# Antibody Fv variants against ribosomal protein bL21

The site on bL21, a protein of the bacterial large ribosomal subunit, poses a mixed chemical problem. It consists mostly of strands, where small hydrophobic side chains lie among tyrosines, amides, lysines and glutamates. A binder has to cover the nonpolar patches while accommodating charges of both signs. All structures and binding outcomes here are predictions from modeled complexes, not measurements.

Target sequence: MSTYAIIKTGGKQVKVEVGQAIYVEKLDVEAGAEVTFNEVVLVGGETTKVGTPVVEGATVVGTVEKQGKQKKVVSYKYKPKKGSHRKQGHRQPYTKVVINAINA

Starting Fv: VH: EVQLVQSGAEVKKPGASVKVSCKASGYTFTGYNMHWVRQAPGQGLEWIGYIVPLNGHTTYARKFQGRVTMTADTSTSTVYMELSSLRSEDTAVYYCARGSPGGGLVLAYWGQGTLVTVSS VL: DVQVTQSPSSLSASVGDRVTITCRSSQSLQDDYDDNYLSWYLHKPGKAPQLLIYEADKRASGVPDRFSGSGSGTDFTLTISSLQPEDFATYYCQQDRNLPLTFGQGTKVEIK

This is the structural model for those sequences.
């Protein structure tokens, strides 16, 4: 039974386990830097702790591996003109974080 | 410079335990996880598990669950792996290896290895 | 558990030869951000394993550029463009997408 956590970052809930990489909304932190996620809404495994709204005293520690952008996402903006289509390219910024520890 | 220095070779009888040490230097000890990997004679590499020195949590491969215990001493920057109920098939060279930053799983730095021989 | 399988199990080669070793994974090692969780190691008896390649195609620090990795998903290749005397060793691939970490069975490169 592996310990895991659900953290809240960038307005999203993300499941984390030690040793796995996660991709979160860009954090303004250099590669190699340690980050601590304090908004831990659940810690699961052998037993489960549920936050109200957060699990008190729980933290998740990770290391920023890289800053990047997702693959280009092409979206079509339909315009009310006959036969007209406009492509918009967008690459969402992200931070890759490798989880070192879940402290509960 | 990152260095991992392991304890010396051990000879054990079946049923005994062995405790191998791995002293780390040249980096922030709690910023990386420490893995153990072994190689029996004529065999490939086999992952045993890792320890998170930051909080002492461990993860072991299923094969070793119940026989292996890993500990870390942050005051000496040393990790230990203890393997109990030894059998002849536990004869191997045991390596500590440091993962990539944080909880990363790329094993770039390895100790020199510790030969553990189990003979009746 | 994710299995990785190497081919061939052994090969004989001469100094200067181009050597290719393959590694096949039972599950994709590529994530949604196109990172591939496959490493290659060189191992000589009596010495610690040496990391050669990580993330499928990234050369570790200090590794000569005759070593290269390629592939994605389930199929990966280590290439030694011109074999040197010090390259006679056993080579292992290793996946790190899932725990437990698993290694290929090894490929022994021997002098012809």
């Amino acid at each position: 039974m592996s310990t895991y956590a659900i953290i809240k970052t960038g307005g999203k809930q993300v499941k984390v386990e030690v040793g796995q990489a996660i991709y979160v909304e860009k954090l303004d932190v250099e590669a190699g830097a340690e980050v601590t996620f304090n908004e831990v809404v659940l810690v699961g495994g052998e037993t489960t702790k549920v936050g109200t709204p957060v699990v008190e005293g729980a933290t998740v520690v990770g290391t920023v591996e890289k800053q990047g952008k997702q693959k280009k996402v092409v979206s079509y903006k339909y315009k009310p003109k006959k036969g007209s289509h406009r492509k918009q390219g967008h690459r969402q910024p992200y931070t890759k974080v490798v989880i070192n520890a879940i402290n509960a | 410079e990152v260095q991992l220095v392991q304890s010396g070779a051990e000879v054990k009888k079946p049923g005994a335990s062995v405790k191998v040490s791995c002293k780390a230097s040249g980096y922030t000890f709690t910023g990386y996880n420490m893995h153990w990997v072994r190689q029996a004679p004529g065999q490939g590499l086999e992952w045993i598990g890792y320890i998170v020195p930051l909080n002492g949590h461990t993860t072991y491969a299923r094969k070793f669950q119940g026989r292996v215990t890993m500990t870390a001493d942050t005051s000496t920057s040393t990790v230990y792996m203890e393997l109990s109920s030894l059998r002849s098939e536990d004869t191997a060279v045991y390596y500590c290896a440091r993962g990539s930053p944080g909880g990363g799983l790329v094993l770039a730095y390895w100790g020199q290895g510790t030969l553990v021989t189990v003979s009746s | 558990d994710v299995q990785v399988t190497q081919s061939p199990s052994s090969l004989s080669a001469s100094v200067g030869d181009r050597v290719t070793i393959t590694c096949r994974s039972s599950q994709s090692l590529q994530d949604d951000y196109d990172d591939n969780y496959l490493s290659w190691y060189l191992h000589k008896p009596g010495k610690a394993p040496q990391l050669l390649i990580y993330e499928a195609d990234k050369r570790a620090s200090g590794v000569p550029d005759r070593f290269s990795g390629s592939g994605s998903g389930t199929d990966f290749t280590l290439t030694i463009s011109s074999l040197q005397p010090e390259d006679f060793a056993t080579y292992y691939c290793q996946q790190d997408r899932n725990l437990p970490l698993t290694f290929g069975q090894g490929t022994k490169v021997e002098i012809k």

HC and LC mark the binder's heavy and light chains, and numbering runs sequentially along each chain.

In the starting model, HC Tyr50 rests on target Val18, HC Leu105 covers target Gly19, and HC Asn55 hydrogen-bonds to target Ile102 and Asn103. CDR-L1 faces target Tyr23, Gln70, Tyr94 and the nearby lysines, while LC Asp35 and LC Glu55 lie near the like charge of target Glu65.

1. The changes are HC His57Phe and LC Tyr33Asp, and predicted binding is greatly weakened relative to the start. LC Tyr33 lies against target Tyr23, Gln70 and Tyr94 and hydrogen-bonds to Gln70, whereas HC His57 only grazes target Ile102. The mutant cannot be placed reliably. Losing the tyrosine ring is a plausible cause, but this pairing does not separate the changes.

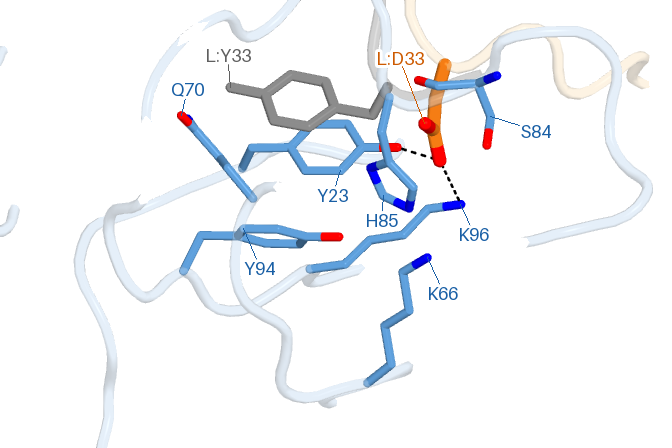
LC Tyr33Asp, with the old side chain gray, the new one orange, and target residues including Tyr23, Gln70 and Tyr94 blue. The close-ups each come from a single predicted structure, whose polar contacts are dashed; the text goes by what most predictions agree on, which may be fewer bonds.

2. After HC Asn33Leu, the predicted affinity for the target is higher. The asparagine in CDR-H1 hardly reaches target Val18 and Asn100, while leucine settles against Val18. A nonpolar side chain probably suits that valine better than an amide does. HC Leu33 is carried forward.

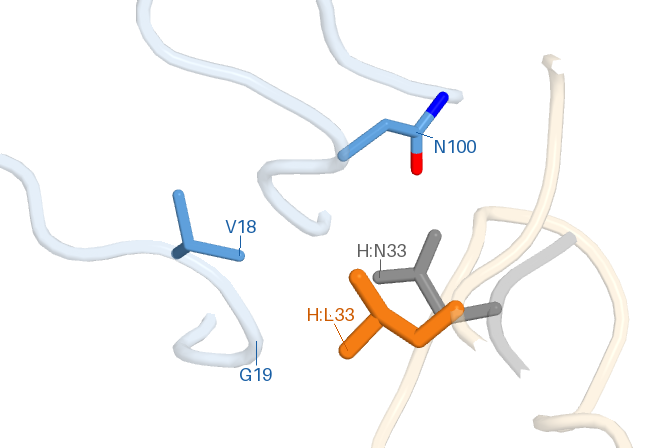
HC Asn33Leu with target Val18, Gly19 and Asn100.

3. This mutant carries LC Tyr33Leu. Predicted affinity worsens sharply. Tyrosine's contacts with target Tyr23, Gln70 and Tyr94 give way to a complex with no dependable orientation. Hydrophobicity alone seems insufficient here, perhaps because branched leucine cannot offer the target tyrosines a broad, flat face.

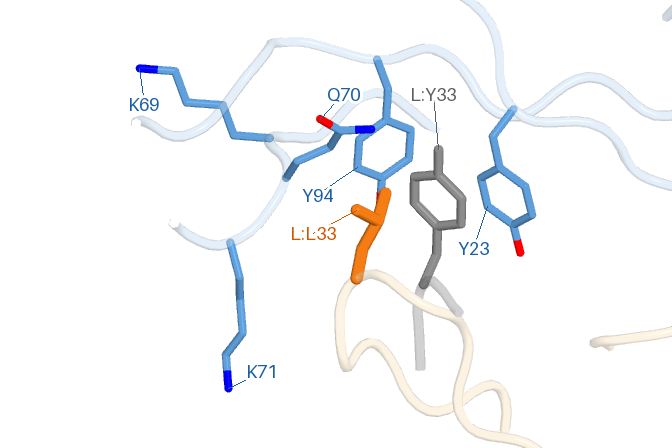
LC Tyr33Leu near target Tyr23, Gln70, Lys71 and Tyr94.

4. With HC Leu105Gly and LC Tyr33Leu, modeled binding is much weaker than in the best design so far. The changes remove the CDR-H3 side chain covering target Gly19 and the ring beside target Tyr23 and Tyr94, leaving the placement uncertain. LC Tyr33Leu is already damaging alone, so the cost of the glycine is unknown.

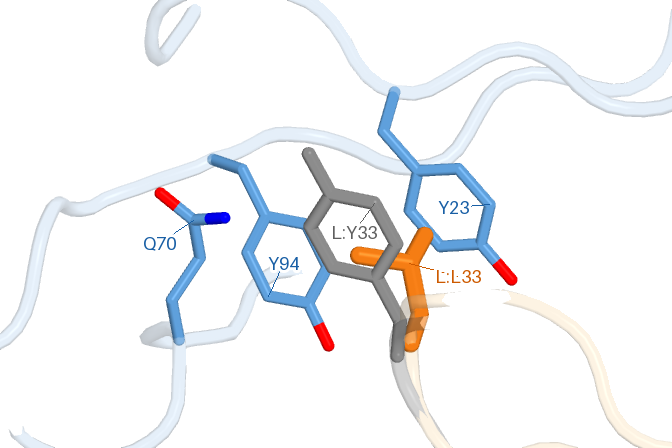
LC Tyr33Leu overlaid on the earlier design's pose, with target Tyr23, Gln70 and Tyr94.

5. After LC Asp31Phe, the expected affinity is far lower. This CDR-L1 aspartate both touches and hydrogen-bonds to target Tyr23, and the mutant has no trustworthy bound arrangement. Phenylalanine adds bulk and cannot make that hydrogen bond, either of which could explain the drop.

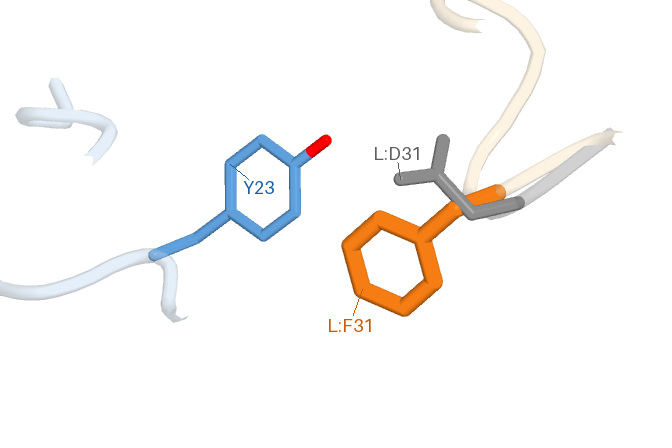
LC Asp31Phe superposed on the earlier design's pose beside target Tyr23.

6. Here the changes are HC Leu33Pro and HC Leu105Asp. Computed affinity worsens greatly. The leucines cover target Val18 and Gly19 respectively, and without them the model finds no convincing fit. Proline may distort CDR-H1 and aspartate may be costly to bury, but neither effect is isolated.

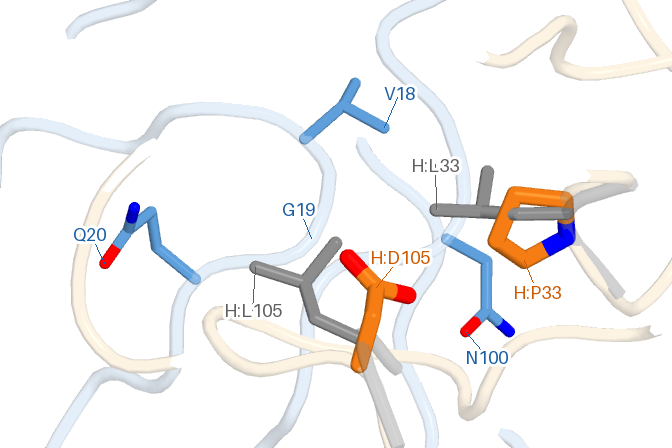
HC Leu33Pro and HC Leu105Asp laid onto the earlier design's pose, with target Val18, Gly19, Gln20 and Asn100.

7. The change is LC Asp35Asn, and predicted binding falls far below the best design so far. The aspartate hydrogen-bonds to target Tyr23 and forms salt bridges with target Lys66 and Lys96; the mutant's contacts cannot be assigned with confidence. Asparagine keeps nearly the same shape without the charge, which suggests that these lysines need an anionic partner.

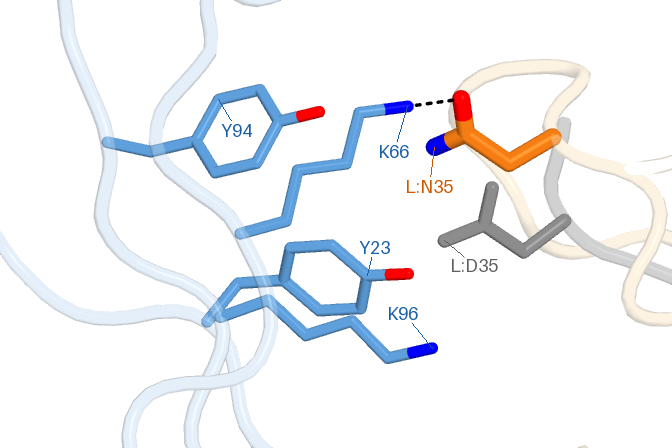
LC Asp35Asn with target Tyr23, Lys66, Tyr94 and Lys96.

8. After HC Gly31Arg, the predicted affinity is higher. Glycine in CDR-H1 only brushes target Asn100. Arginine forms a salt bridge with target Glu34 and hydrogen-bonds to target Thr63 and the Gly32 backbone, while its own backbone bonds to target Asn100. The long cationic side chain appears to reach a polar patch that glycine leaves unused. HC Arg31 is kept alongside HC Leu33.

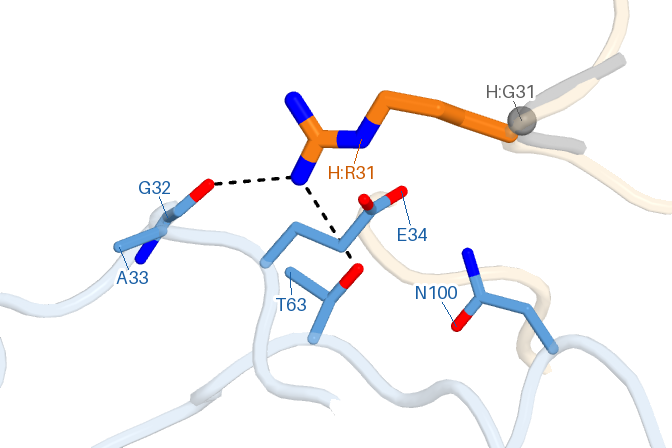
HC Gly31Arg with target Gly32, Glu34, Thr63 and Asn100.

9. This mutant carries HC Gly104Gln. Modeled affinity worsens sharply. The CDR-H3 glycine makes only glancing contact with target Gly19 and Val98, and the glutamine version yields no reliable complex in this background. The contacts do not explain the loss.

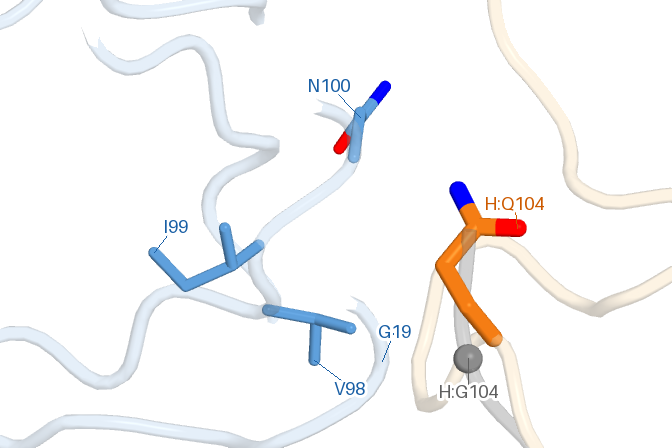
HC Gly104Gln overlaid on the earlier design's pose, with target Gly19, Val98, Ile99 and Asn100.

10. With HC Gly102Ile, predicted binding is greatly weakened relative to the best design so far. This CDR-H3 glycine skims target Thr63, Val98 and Asn100, and isoleucine leaves the binding geometry unresolved. The loop may need glycine's small size or backbone freedom at this point.

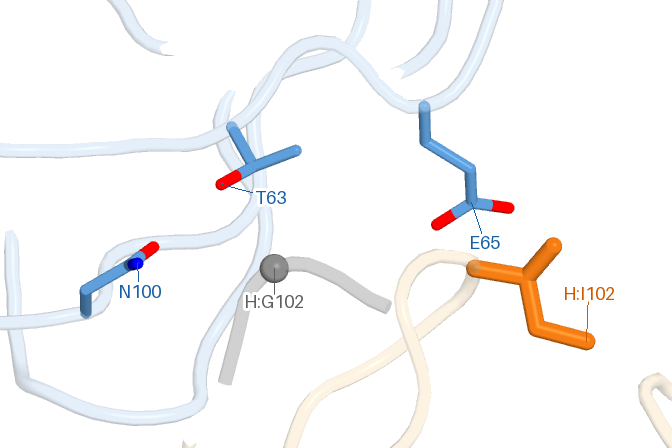
HC Gly102Ile superposed on the earlier design's pose, with target Thr63, Glu65 and Asn100.

11. After HC Gly102Asp and LC Arg97Tyr, the computed affinity is far lower. Beforehand, HC Gly102 lightly touches target Thr63, Val98 and Asn100, and LC Arg97 in CDR-L3 just reaches target Gln20. Afterward, no placement is convincing. This fits a preference for HC Gly102, although the LC change may also contribute.

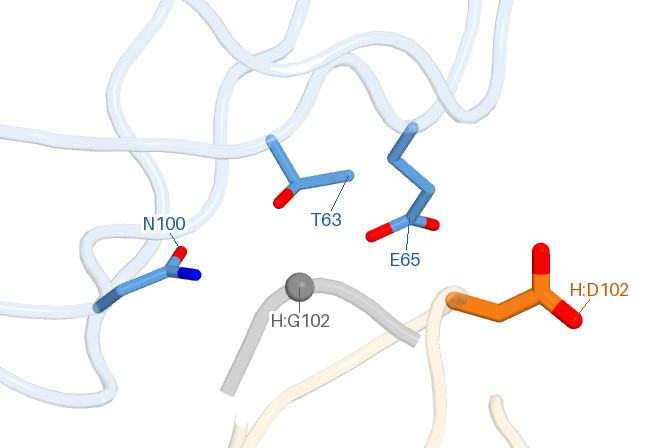
HC Gly102Asp laid onto the earlier design's pose, with target Thr63, Glu65 and Asn100.

12. Here the change is HC Val52Asn. Predicted affinity worsens greatly. Valine in CDR-H2 sits against target Ala101, whereas asparagine scarcely meets target Asn100 and Ala101. Elsewhere, HC Tyr50 leaves target Val18, and the hydrogen bonds from HC Arg31 to target Gly32 and from HC Asn55 to target Asn103 disappear. The small nonpolar contact probably helps seat its neighbors.

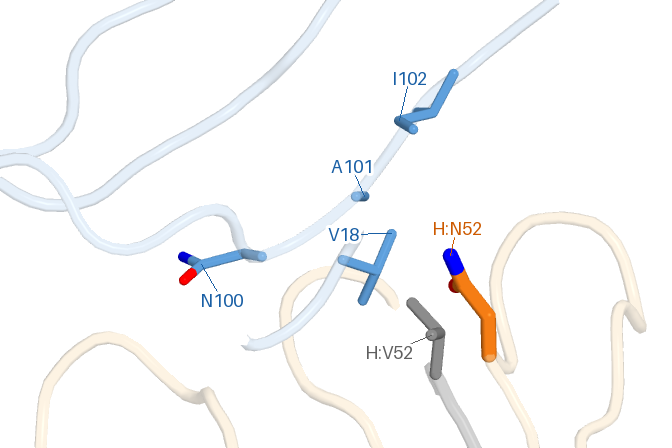
HC Val52Asn with target Val18, Asn100, Ala101 and Ile102.

13. The changes are HC His57Asp and HC Gly104Gln, and predicted binding improves on the best design so far. Where glycine made little contact, HC Gln104 lies against target Val98 and Asn100 and hydrogen-bonds to Asn100, which loses its bond to the HC Arg31 backbone. HC Asp57 only grazes target Ile102, and the histidine had no steady contact. Since the glutamine alone fares badly in mutant 9, it seems to depend on HC Asp57, for reasons the contacts do not reveal. Both changes are carried forward.

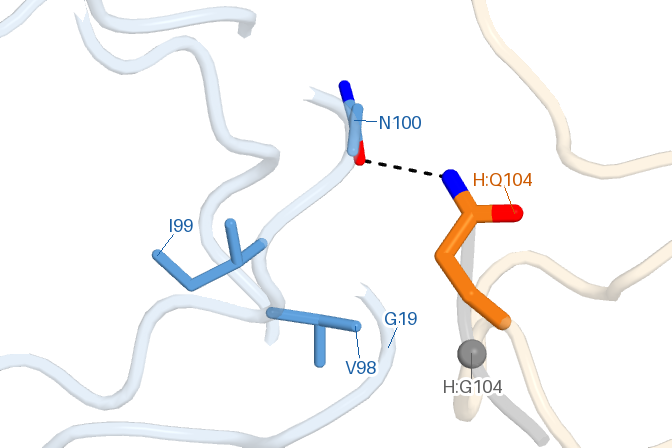
HC Gly104Gln with target Gly19, Val98, Ile99 and Asn100.

14. After LC Asp31Trp, the expected affinity is far lower. Tryptophan still touches target Tyr23 but lacks aspartate's hydrogen bond, and the Fv shifts. LC Asp34 gains packing against target Lys71, but HC Arg31 loses its salt bridge to target Glu34 and LC Tyr37 its hydrogen bond to target Lys96. As with phenylalanine, a large ring seems ill suited to this polar position.

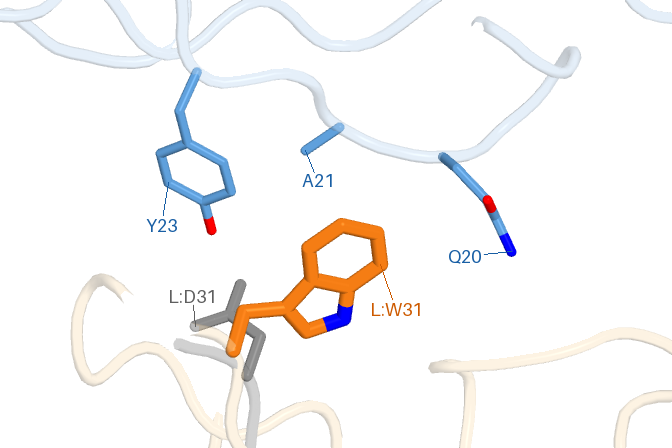
LC Asp31Trp with target Gln20, Ala21 and Tyr23.

15. This mutant carries LC Asp35Leu. Computed affinity worsens sharply. Leucine rests on target Tyr23 but gives up the hydrogen bond to it and the salt bridges to target Lys66 and Lys96. LC Asp31 also loses its packing with target Tyr23, and LC Tyr37 its bond to target Lys96. New contacts of HC Leu54 with target Val61 and HC Gln104 with target Gly19 apparently cannot offset the missing charge.

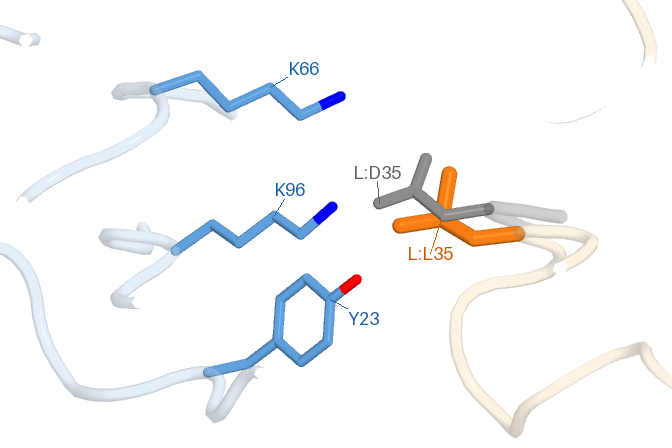
LC Asp35Leu with target Tyr23, Lys66 and Lys96.

16. With HC Asn55Ala, modeled binding is weaker than in the best design so far. The CDR-H2 asparagine hydrogen-bonds to the target's Ile102 backbone and to Asn103, which alanine hardly reaches. A backbone hydrogen bond from LC Arg97 to target Gln20 also goes. The amide likely helps secure this end of the target strand.

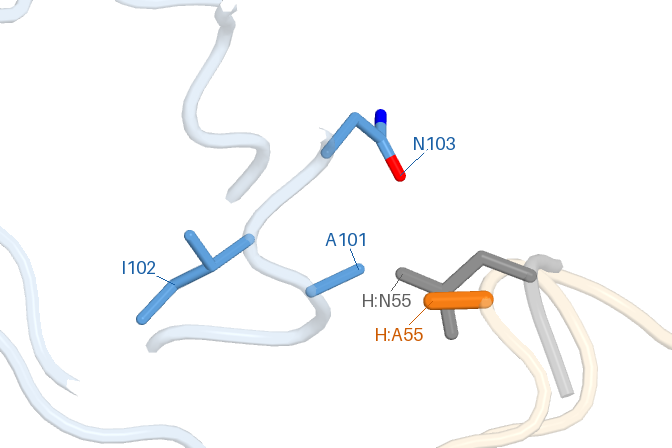
HC Asn55Ala with target Ala101, Ile102 and Asn103.

17. After LC Tyr33Trp, the predicted affinity is about the same. Tryptophan keeps the packing against target Tyr23 and Tyr94 but loses the contact and hydrogen bond with target Gln70. Set beside the leucine result, this suggests that the aromatic face matters more than the hydroxyl. LC Tyr33 stays.

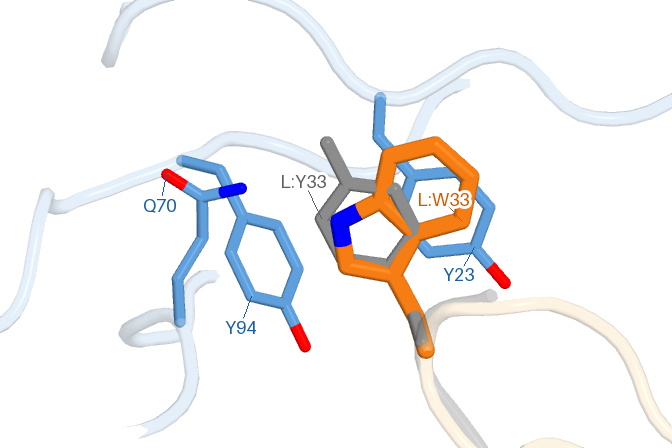
LC Tyr33Trp with target Tyr23, Gln70 and Tyr94.

The best design overall is mutant 13, which carries HC Gly31Arg, Asn33Leu, His57Asp and Gly104Gln. Its predicted binding is far better than that of the start, and its interface is modeled with confidence.

Final Fv: VH: EVQLVQSGAEVKKPGASVKVSCKASGYTFTRYLMHWVRQAPGQGLEWIGYIVPLNGDTTYARKFQGRVTMTADTSTSTVYMELSSLRSEDTAVYYCARGSPGGQLVLAYWGQGTLVTVSS VL: DVQVTQSPSSLSASVGDRVTITCRSSQSLQDDYDDNYLSWYLHKPGKAPQLLIYEADKRASGVPDRFSGSGSGTDFTLTISSLQPEDFATYYCQQDRNLPLTFGQGTKVEIK

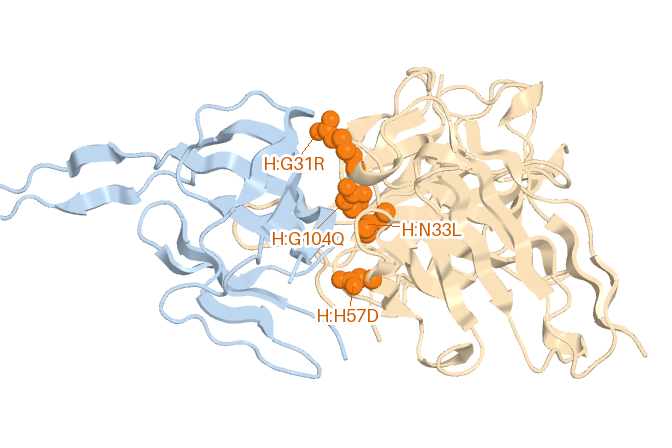
The whole final complex, with the target pale blue, the binder pale orange, and side chains that differ from the start as orange spheres.

On the light chain, the predictions favor an aromatic and acidic CDR-L1. LC position 33 calls for tyrosine or tryptophan against target Tyr23 and Tyr94. LC Asp35 supplies negative charge for target Lys66 and Lys96, and LC Asp31 gives target Tyr23 a compact hydrogen-bond partner.

On the heavy chain, they favor nonpolar HC Leu33 and Val52 against target Val18 and Ala101, cationic HC Arg31 near target Glu34, and the HC Asn55 amide beside target Ile102 and Asn103. HC Gln104 at target Val98 and Asn100 is favored only when HC Asp57 accompanies it.

The predictions argue against neutralizing LC Asp35, putting large rings at LC position 31, removing the ring at LC position 33, making HC Val52 polar, trimming HC Asn55, or adding bulk at HC Gly102.